The starting design is an antibody Fv that sits against its target, a peptidyl-prolyl cis-trans isomerase, mainly through CDR-H3. All structures and binding outcomes described here are computational estimates, and none has been measured.

Target sequence: MTDTNSKPEVDAPQGPAPEDLVIEDIVVGDGPEAAPGSTVDVHYLGVEYDSGEEFDSSWSRGQSINFPLQALIAGWQEGIPGMKVGGRRQLIVPPQKAYGPAGGGHQLSGKTLIFVIDLLGVS

Starting design: VH: QVQLVQSGAEVKKPGSSVKVSCKASGGASFKGDSHWVRQAPGQGLEWMGIIYPSDGETYYNQRFKGRVTITADESTSTAYMELSSLRSEDTAVYYCARPVTPIYKVPIMDVWGQGTLVTVSS VL: DIVMTQTPLSLSVTPGQPASISCRSSQSLVDSDGNTNLHWYLQKPGQSPQLLIYEASYRESGVPDRFSGSGSGTDFTLKISRVEAEDVGVYYCMQTLETPRTFGQGTKLEIK

Structure prediction before any mutation:
């Protein structure tokens, strides 16, 4: 049984945070493909790279989220196109593609973030 | 569904203080920014301030001249707004609000509490 | 502080007819990344505000497609293509470019 209906586990990262966006498919889906500017329906988990601490999850809310990619952080806008519905993808997002440098007025400013994203739909 | 549930209505005398609570529920972690907005009877919306729970940083609308204090307790998923030296002009409905997710690229308040009426009268 | 000016402040509309609300900011609401920090809220009678449109033109989930937003820079418009009875309330534009966040004065929509 494919485990895409359950919250993923994130392996503890080793070594220094990558300097650029890292994109890795965990499961390649067989449904429609997300294009740049698509509206996507996803489940996701977000974890801080350095601390390993979860900062957000659609799983803990019990509900997927539905957003146009253009309304989201740059790491998602660049990292989700090419995913197919039914897929699971990991993104490692540096601060310049998330919330910018430290002291920028967001709780995640200055942080490298790990996202695991399940694509449930595109439109 | 993420919900923000606020404490009940209060009646206060001029010169006193009020502390309004805002608890996140519905299985969500309270790891988002918390905004406070008020609305006097028959008037528009007025932004009061924000707390970032991760580092406790606060930013206030200077219109309140240091009378507002916003705090958060992550262990109980609760934010608080205290307004001191109350005046009759402070009679209003007080709202808490936050984004449903941190991943928006601009600040957004898409989850709102039900509002707390604070009446200041002698 | 960024001043947000809405027009009209009051609107009385026959059901099925269109409505249009204008919002002007005292300075551009485009940030250094090119994102527009303008949002529209509806406050129905007796309710908390609810988000309708974010970043000038993106419709919040669950908002009917008869609502649309447009504009950039300093001039923004909310349109309702066919007003329904449930659209009654006060509409606010709001900027998030800087603190303090500021709202327009509100536009009250009523049914004729």
């Amino acid at each position: 049984m494919t485990d895409t209906n359950s919250k993923p586990e994130v392996d503890a990262p080793q070594g220094p945070a990558p300097e650029d966006l890292v994109i890795e498919d965990i499961v390649v889906g067989d449904g429609p493909e997300a294009a740049p500017g698509s509206t996507v329906d996803v489940h996701y988990l977000g974890v801080e790279y350095d601390s390993g601490e979860e900062f957000d999850s659609s799983w803990s809310r019990g509900q997927s989220i539905n957003f146009p990619l253009q309304a989201l952080i740059a790491g998602w806008q660049e990292g989700i196109p090419g995913m197919k519905v039914g897929g699971r993808r990991q993104l490692i997002v540096p601060p310049q593609k998330a919330y910018g440098p430290a002291g920028g007025g967001h709780q995640l400013s200055g942080k490298t973030l790990i996202f695991v994203i399940d694509l449930l739909g595109v439109s | 569904q993420v919900q923000l549930v606020q404490s009940g209505a209060e009646v206060k005398k001029p010169g006193s203080s009020v502390k309004v609570s805002c608890k996140a529920s519905g299985g969500a972690s309270f790891k988002g920014d918390s905004h406070w907005v008020r609305q006097a009877p028959g008037q528009g919306l007025e932004w009061m301030g924000i707390i970032y729970p991760s580092d406790g940083e606060t930013y206030y609308n200077q219109r309140f001249k240091g009378r507002v204090t916003i705090t958060a307790d992550e262990s109980t998923s609760t934010a608080y707004m205290e307004l001191s030296s109350l005046r009759s002009e402070d009679t209003a409905v007080y709202y808490c609000a936050r984004p449903v997710t941190p991943i928006y690229k601009v600040p957004i308040m898409d989850v709102w509490g039900q509002g707390t009426l604070v009446t200041v009268s002698s | 502080d960024i001043v947000m000016t809405q027009t009209p402040l009051s609107l009385s509309v026959t059901p099925g007819q269109p409505a249009s609300i204008s919002c002007r900011s005292s300075q551009s609401l485009v940030d250094s990344d090119g994102n527009t920090n303008l949002h529209w809220y509806l406050q129905k009678p007796g309710q908390s505000p609810q988000l309708l449109i974010y970043e000038a033109s993106y419709r919040e989930s669950g908002v009917p497609d008869r609502f649309s937003g447009s504009g950039s820079g300093t001039d923004f418009t909310l349109k309702i293509s066919r007003v329904e009875a449930e659209d009654v309330g006060v509409y606010y534009c709001m900027q998030t470019l800087e603190t303090p966040r500021t709202f327009g004065q509100g536009t009250k929509l009523e049914i004729k």

Binder residues carry H: or L: for the heavy or light chain, and target residues have no prefix. Numbering is sequential along each chain and follows no antibody scheme.

At the centre of the interface, H:Ile103 lies among Tyr44, Leu72, Trp76 and Phe115, while H:Thr101 hydrogen-bonds to Tyr44 and Asp56. To one side, CDR-H1 and CDR-H2 reach Glu53, Gly105 and Gln107. To the other, the light chain gathers around Ala71. Each variant is made from, and compared with, the best design so far, called the template.

The first substitution, H:V100L, lengthens a CDR-H3 residue whose backbone hydrogen-bonds to Arg61 in a target helix. It seems from the prediction that this variant binds far more strongly than the starting design, and it becomes the template. The leucine rests against Arg61 in place of that hydrogen bond, and the backbone of H:Gly27 gains a bond to Ser60. Its longer reach probably lets leucine cover the hydrocarbon portion of the arginine.

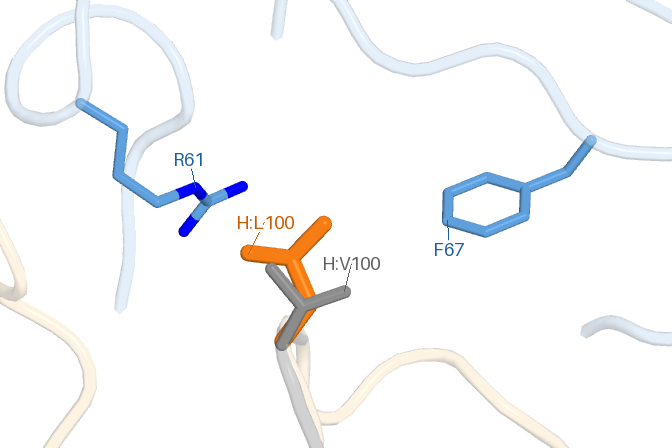
H:V100L beside Arg61 and Phe67, with the old side chain in gray, the new one in orange and target residues in blue. In every panel, a dashed line is a polar contact in that particular model; the text counts only contacts that most of the models share.

In the light-chain framework, L:Y54W enlarges a tyrosine that lies against Ala71. When placed in the template, it shifts predicted binding unfavorably. The tryptophan touches Phe67 as well as Ala71, so the added contact brings no benefit, perhaps because the larger ring is awkward to accommodate.

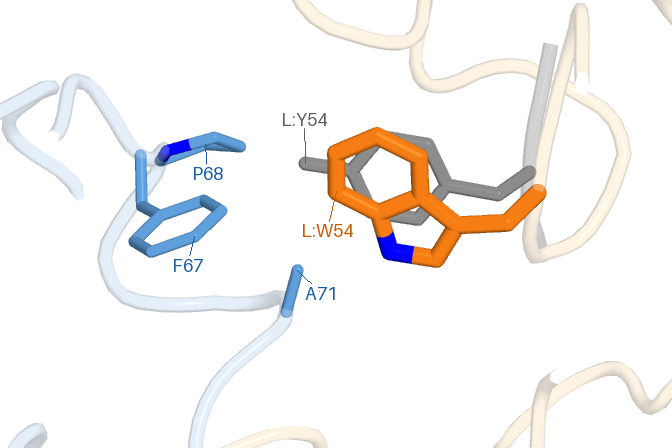
L:Y54W with Phe67, Pro68 and Ala71.

L:Y58I replaces a CDR-L2 tyrosine that spans Pro68, Gln70 and Ala71. Relative to the template, it seems to leave modelled complex formation unaffected, and the tyrosine is kept. Isoleucine gives up Pro68 but still meets Gln70 and Ala71, which suggests that a nonpolar surface can serve here without being aromatic.

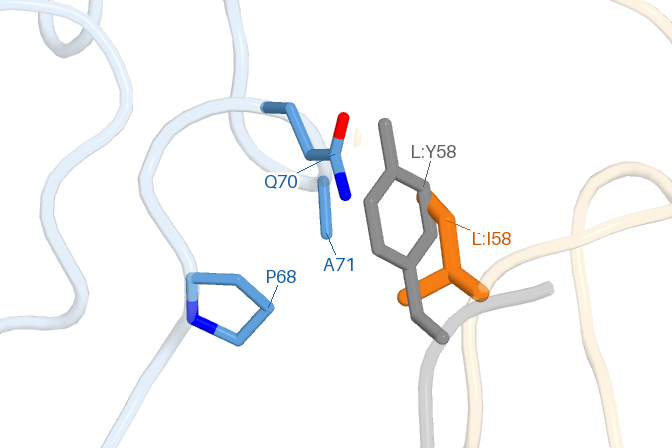
L:Y58I beside Pro68, Gln70 and Ala71.

H:L100K puts a positive charge where the CDR-H3 leucine leans on Arg61. The computed interaction loses strength against the template. The lysine contacts Phe67 instead of Arg61, plausibly because like charges discourage it from lying where the leucine does.

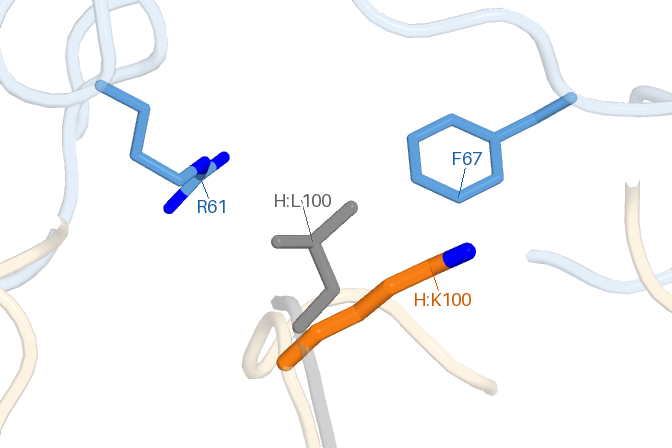
H:L100K with Arg61 and Phe67.

Further along the loop, H:P102A removes a proline that contacts Phe55, Asp56 and Leu108 and bonds through its backbone to Tyr99. The substitution is predicted to be roughly neutral for binding and is not carried forward. Alanine loses Leu108, keeps the other contacts and adds a backbone hydrogen bond to Asp56. Nearby, the H:Leu100 backbone bonds to Arg61, and H:Ile103 trades Phe67 for Ile65. The new hydrogen bonds may offset the loss of the proline ring.

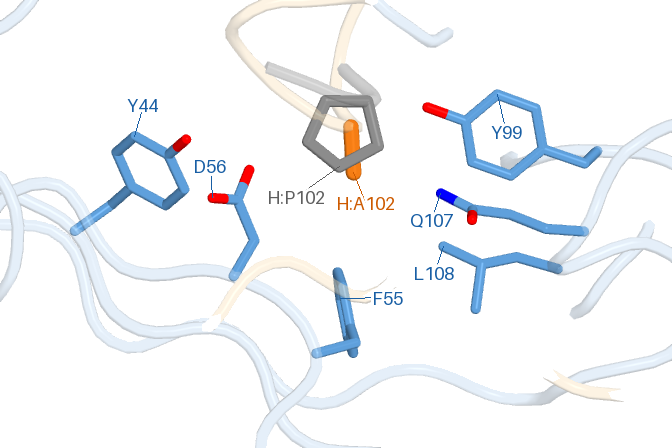
H:P102A among Tyr44, Phe55, Asp56, Tyr99, Gln107 and Leu108.

L:Y58D exchanges the tyrosine over Pro68, Gln70 and Ala71 for a short acidic residue. Swap it in and the Fv ends up a weaker predicted binder than the template. Aspartate only grazes Gln70, and the heavy chain loses contacts with Ser60 and Arg61 while gaining others with His106 and Gln107. A carboxylate is probably poor cover for this largely nonpolar patch, allowing the whole pose to shift.

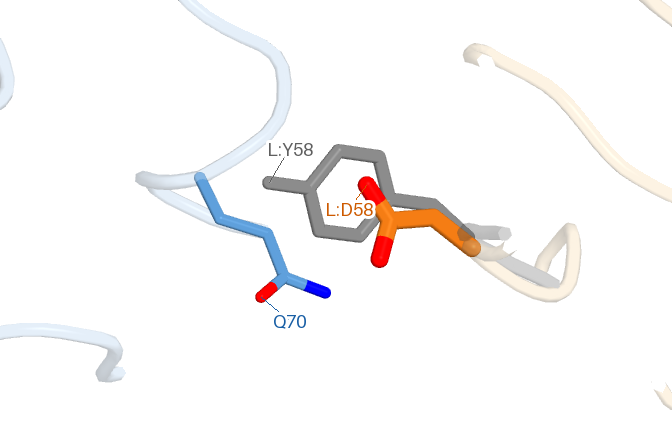
L:Y58D near Gln70, with the old binder laid onto the new pose.

L:Y54P places proline at the framework position adjoining Ala71. It seems that this variant, as modelled, binds less strongly than the template. Proline makes no lasting contact with the target. Although H:Tyr104 picks up Ala71 and Leu72, H:Leu100 leaves Arg61 and H:Thr101 loses its hydrogen bond to Tyr44. The cost may therefore come from proline constraining the framework backbone and disturbing how CDR-H3 is seated.

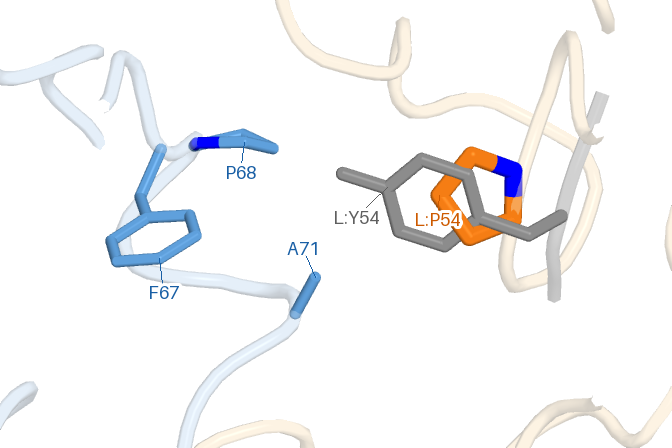
L:Y54P with Phe67, Pro68 and Ala71.

H:K105R alters a CDR-H3 lysine that lies along Ala71 and Leu72, hydrogen-bonds to the Gln70 backbone and pairs its own backbone with that of Ala71. When placed in the template, it leaves predicted binding about where it was, and the lysine stays. Arginine preserves all these interactions and adds packing against Gln70, consistent with either long, basic side chain filling the role.

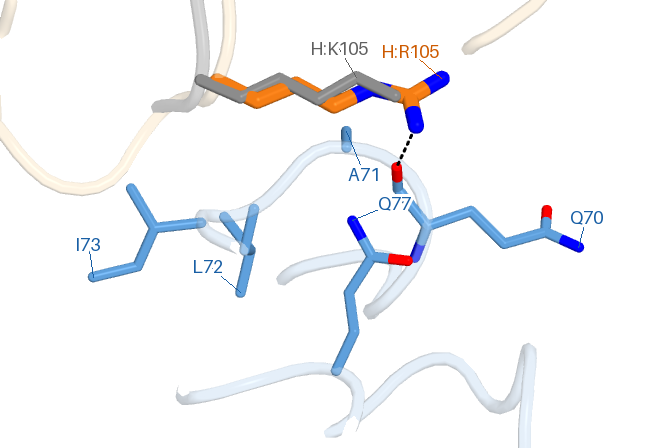
H:K105R with Gln70, Ala71, Leu72, Ile73 and Gln77.

H:K105Y substitutes an aromatic ring for the same lysine beside Gln70, Ala71 and Leu72. Relative to the template, it seems to disfavor complex formation in the model. Tyrosine retains the backbone pairing with Ala71 and lies against Leu72 and Ile73, but the hydrogen bond to Gln70 disappears. L:Tyr58 also loses its packing with Gln70, as does H:Ser54 with Gln107. The rigid ring probably cannot bring a donor to the Gln70 backbone as lysine and arginine can.

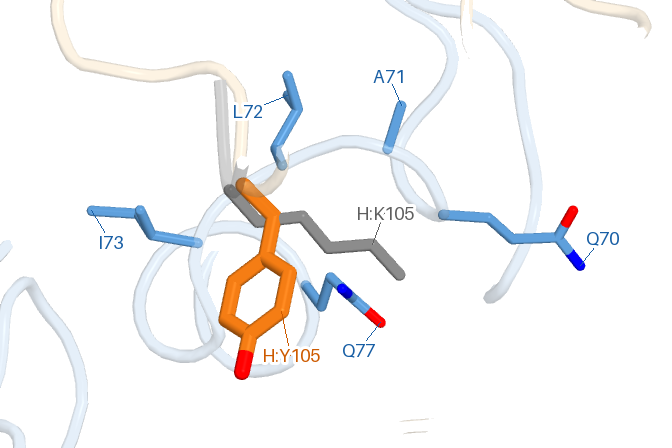
H:K105Y with Gln70, Ala71, Leu72, Ile73 and Gln77.

In CDR-H1, H:F30S removes a phenylalanine that touches Asp56. The computed interaction roughly keeps the strength of the template, which remains unchanged. Serine has no persistent target contact, and the bond from H:Gly27 to Ser60 is lost. Neither interaction appears essential, and a phenyl ring would in general gain little from an acidic neighbour.

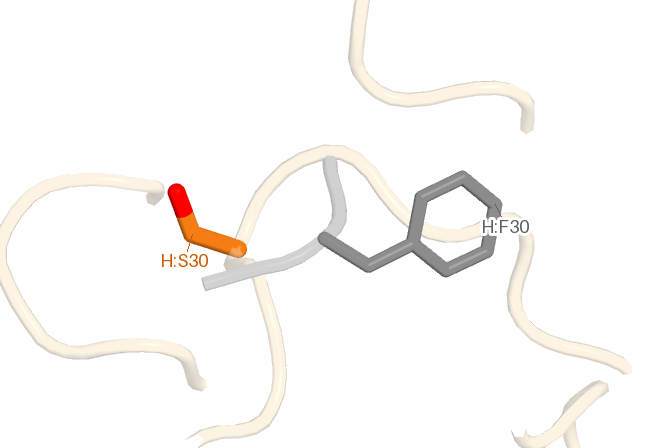
H:F30S, with the old binder laid onto the new pose and no target residue close enough to draw.

H:A28L enlarges a CDR-H1 alanine that has no regular contact with the target. The substitution is predicted to be beneficial for binding and joins H:V100L in the template. The leucine only brushes Arg61, while H:Tyr104 gains contact with Leu72. Extra nonpolar cover near Arg61 may help, although so light a touch does not fully explain the gain.

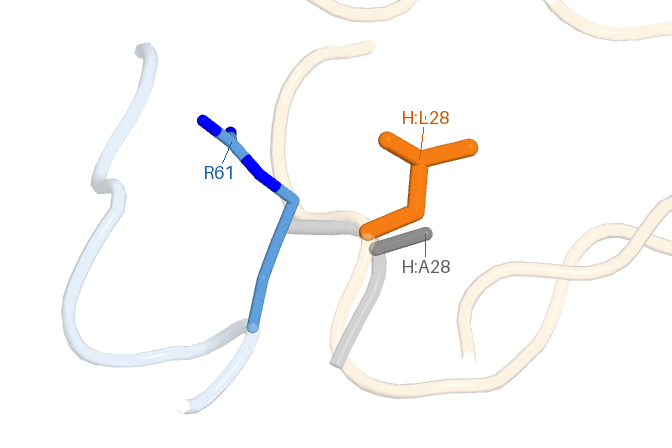
H:A28L near Arg61.

H:K31F changes a CDR-H1 lysine that forms a salt bridge with Glu53 in the starting design, but in the current template makes only a backbone hydrogen bond to Gln107. Swap it in and the Fv is expected to bind much like the template, so the lysine is retained. Phenylalanine keeps that bond and meets Phe55. H:Ser29 bonds to the Phe55 backbone and H:Leu100 reaches Ile65, while H:Tyr104 leaves Leu72 and L:Glu55 leaves Ala71. These changes may cancel, and the backbone bond evidently tolerates either side chain.

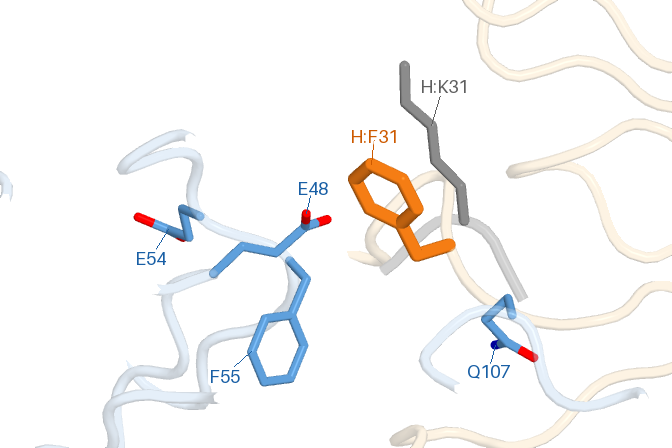
H:K31F with Glu48, Glu54, Phe55 and Gln107.

L:Y54W is next made in the template carrying H:Leu28, where the framework tyrosine still rests on Ala71. It seems from the prediction that the variant binds less strongly than this template. Tryptophan spreads over Phe67, Pro68 and Ala71, but H:Tyr104 loses Leu72 and L:Glu55 loses Ala71. The same outcome in two backgrounds supports the inference that the ring crowds this part of the interface.

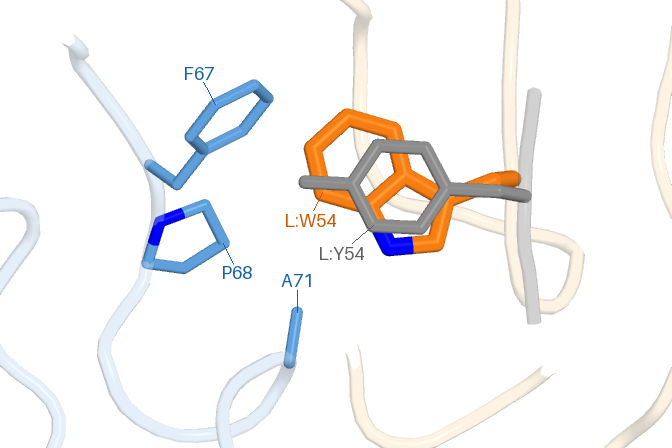
L:Y54W beside Phe67, Pro68 and Ala71.

H:Y104R replaces the CDR-H3 tyrosine that contacts Phe67 and Leu72. When placed in the template, it shifts predicted binding favorably and is carried forward. Arginine lies against Phe67 alone, and H:Pro102 gains packing with Tyr99, while H:Tyr52 loses its packing with Gly105 and L:Glu55 with Ala71. An attraction between the positive guanidinium group and the aromatic ring is one possible reason, although the contacts do not establish it.

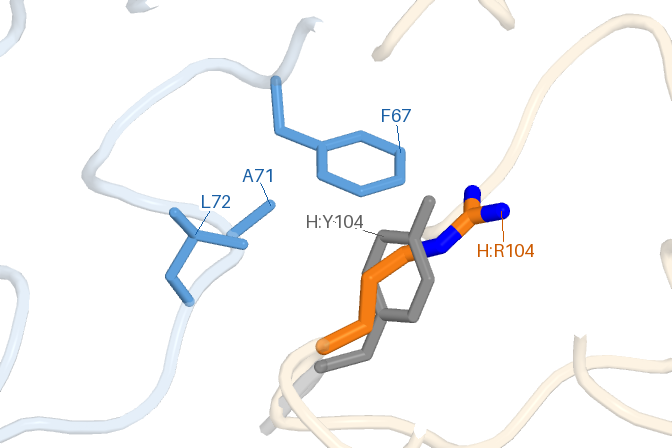
H:Y104R with Phe67, Ala71 and Leu72.

L:Y54S reduces the framework tyrosine on Ala71 to a small polar residue. The prediction is that it is about neutral for binding, and it is not adopted. Serine makes no stable contact with the target, so the tyrosine's contact appears dispensable in this template. The penalties for tryptophan and proline thus more plausibly reflect bulk and backbone constraint than the absence of tyrosine.

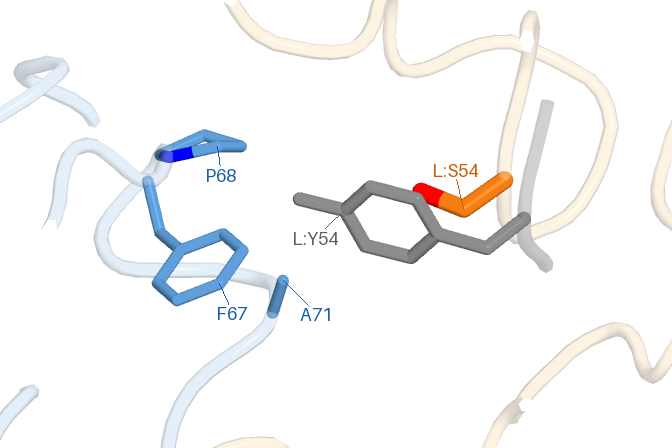
L:Y54S with Phe67, Pro68 and Ala71.

In CDR-H2, H:P53M replaces a proline that does not consistently reach the target. The modelled interaction keeps approximately the strength of the template, and the proline stays. Methionine just skims Gln107, H:Phe30 also meets that residue, and H:Ser54 bonds to the Gly105 backbone. These additions along a target loop may merely replace similar interactions with water.

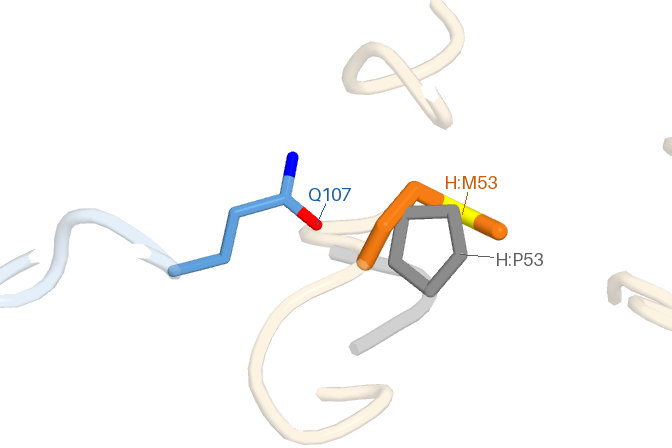
H:P53M near Gln107.

The best design of the series is H:A28L+H:V100L+H:Y104R. Its predicted binding is far better than that of the starting design, and its interface is modelled with confidence.

Final design: VH: QVQLVQSGAEVKKPGSSVKVSCKASGGLSFKGDSHWVRQAPGQGLEWMGIIYPSDGETYYNQRFKGRVTITADESTSTAYMELSSLRSEDTAVYYCARPLTPIRKVPIMDVWGQGTLVTVSS VL: DIVMTQTPLSLSVTPGQPASISCRSSQSLVDSDGNTNLHWYLQKPGQSPQLLIYEASYRESGVPDRFSGSGSGTDFTLKISRVEAEDVGVYYCMQTLETPRTFGQGTKLEIK

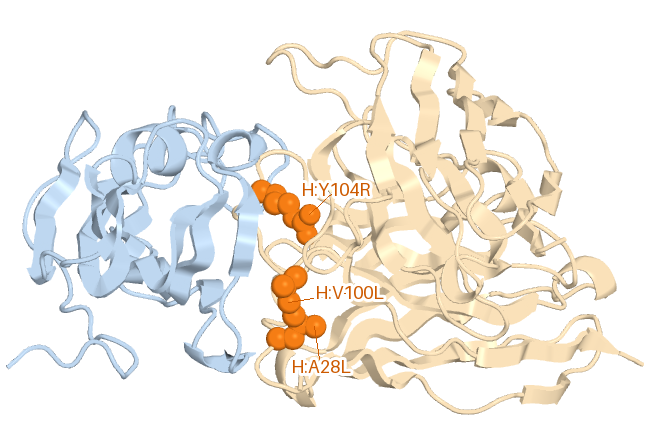
The whole final complex, with the target in pale blue, the binder in pale orange and the side chains of H:A28L+H:V100L+H:Y104R as orange spheres.

The predictions favor a binder that seats CDR-H3 in the target's hydrophobic pocket. H:Ile103 lies among Tyr44, Ile65, Phe67, Leu72, Trp76 and Phe115, with backbone bonds to Ile73 and Tyr99, and H:Thr101 bonds to Tyr44 and Asp56. Neither is varied here, so their importance is inferred from structure alone. Around this core, the largest predicted gain comes from leucine at H:100 against Arg61, with further gains from leucine at H:28 near the same residue and arginine at H:104 against Phe67. Position H:105 suits a long, flexible hydrogen-bond donor, either lysine or arginine, and L:58 suits tyrosine or isoleucine over Gln70 and Ala71.

The substitutions examined at H:30, H:31, H:53 and H:102 make little predicted difference, as does serine at L:54. The predictions disfavor lysine in place of leucine at H:100, tyrosine at H:105, aspartate at L:58, and tryptophan or proline at L:54. Added contacts alone are a poor guide, and the favored side chains appear to be those that match the local chemistry while leaving the central loop well seated.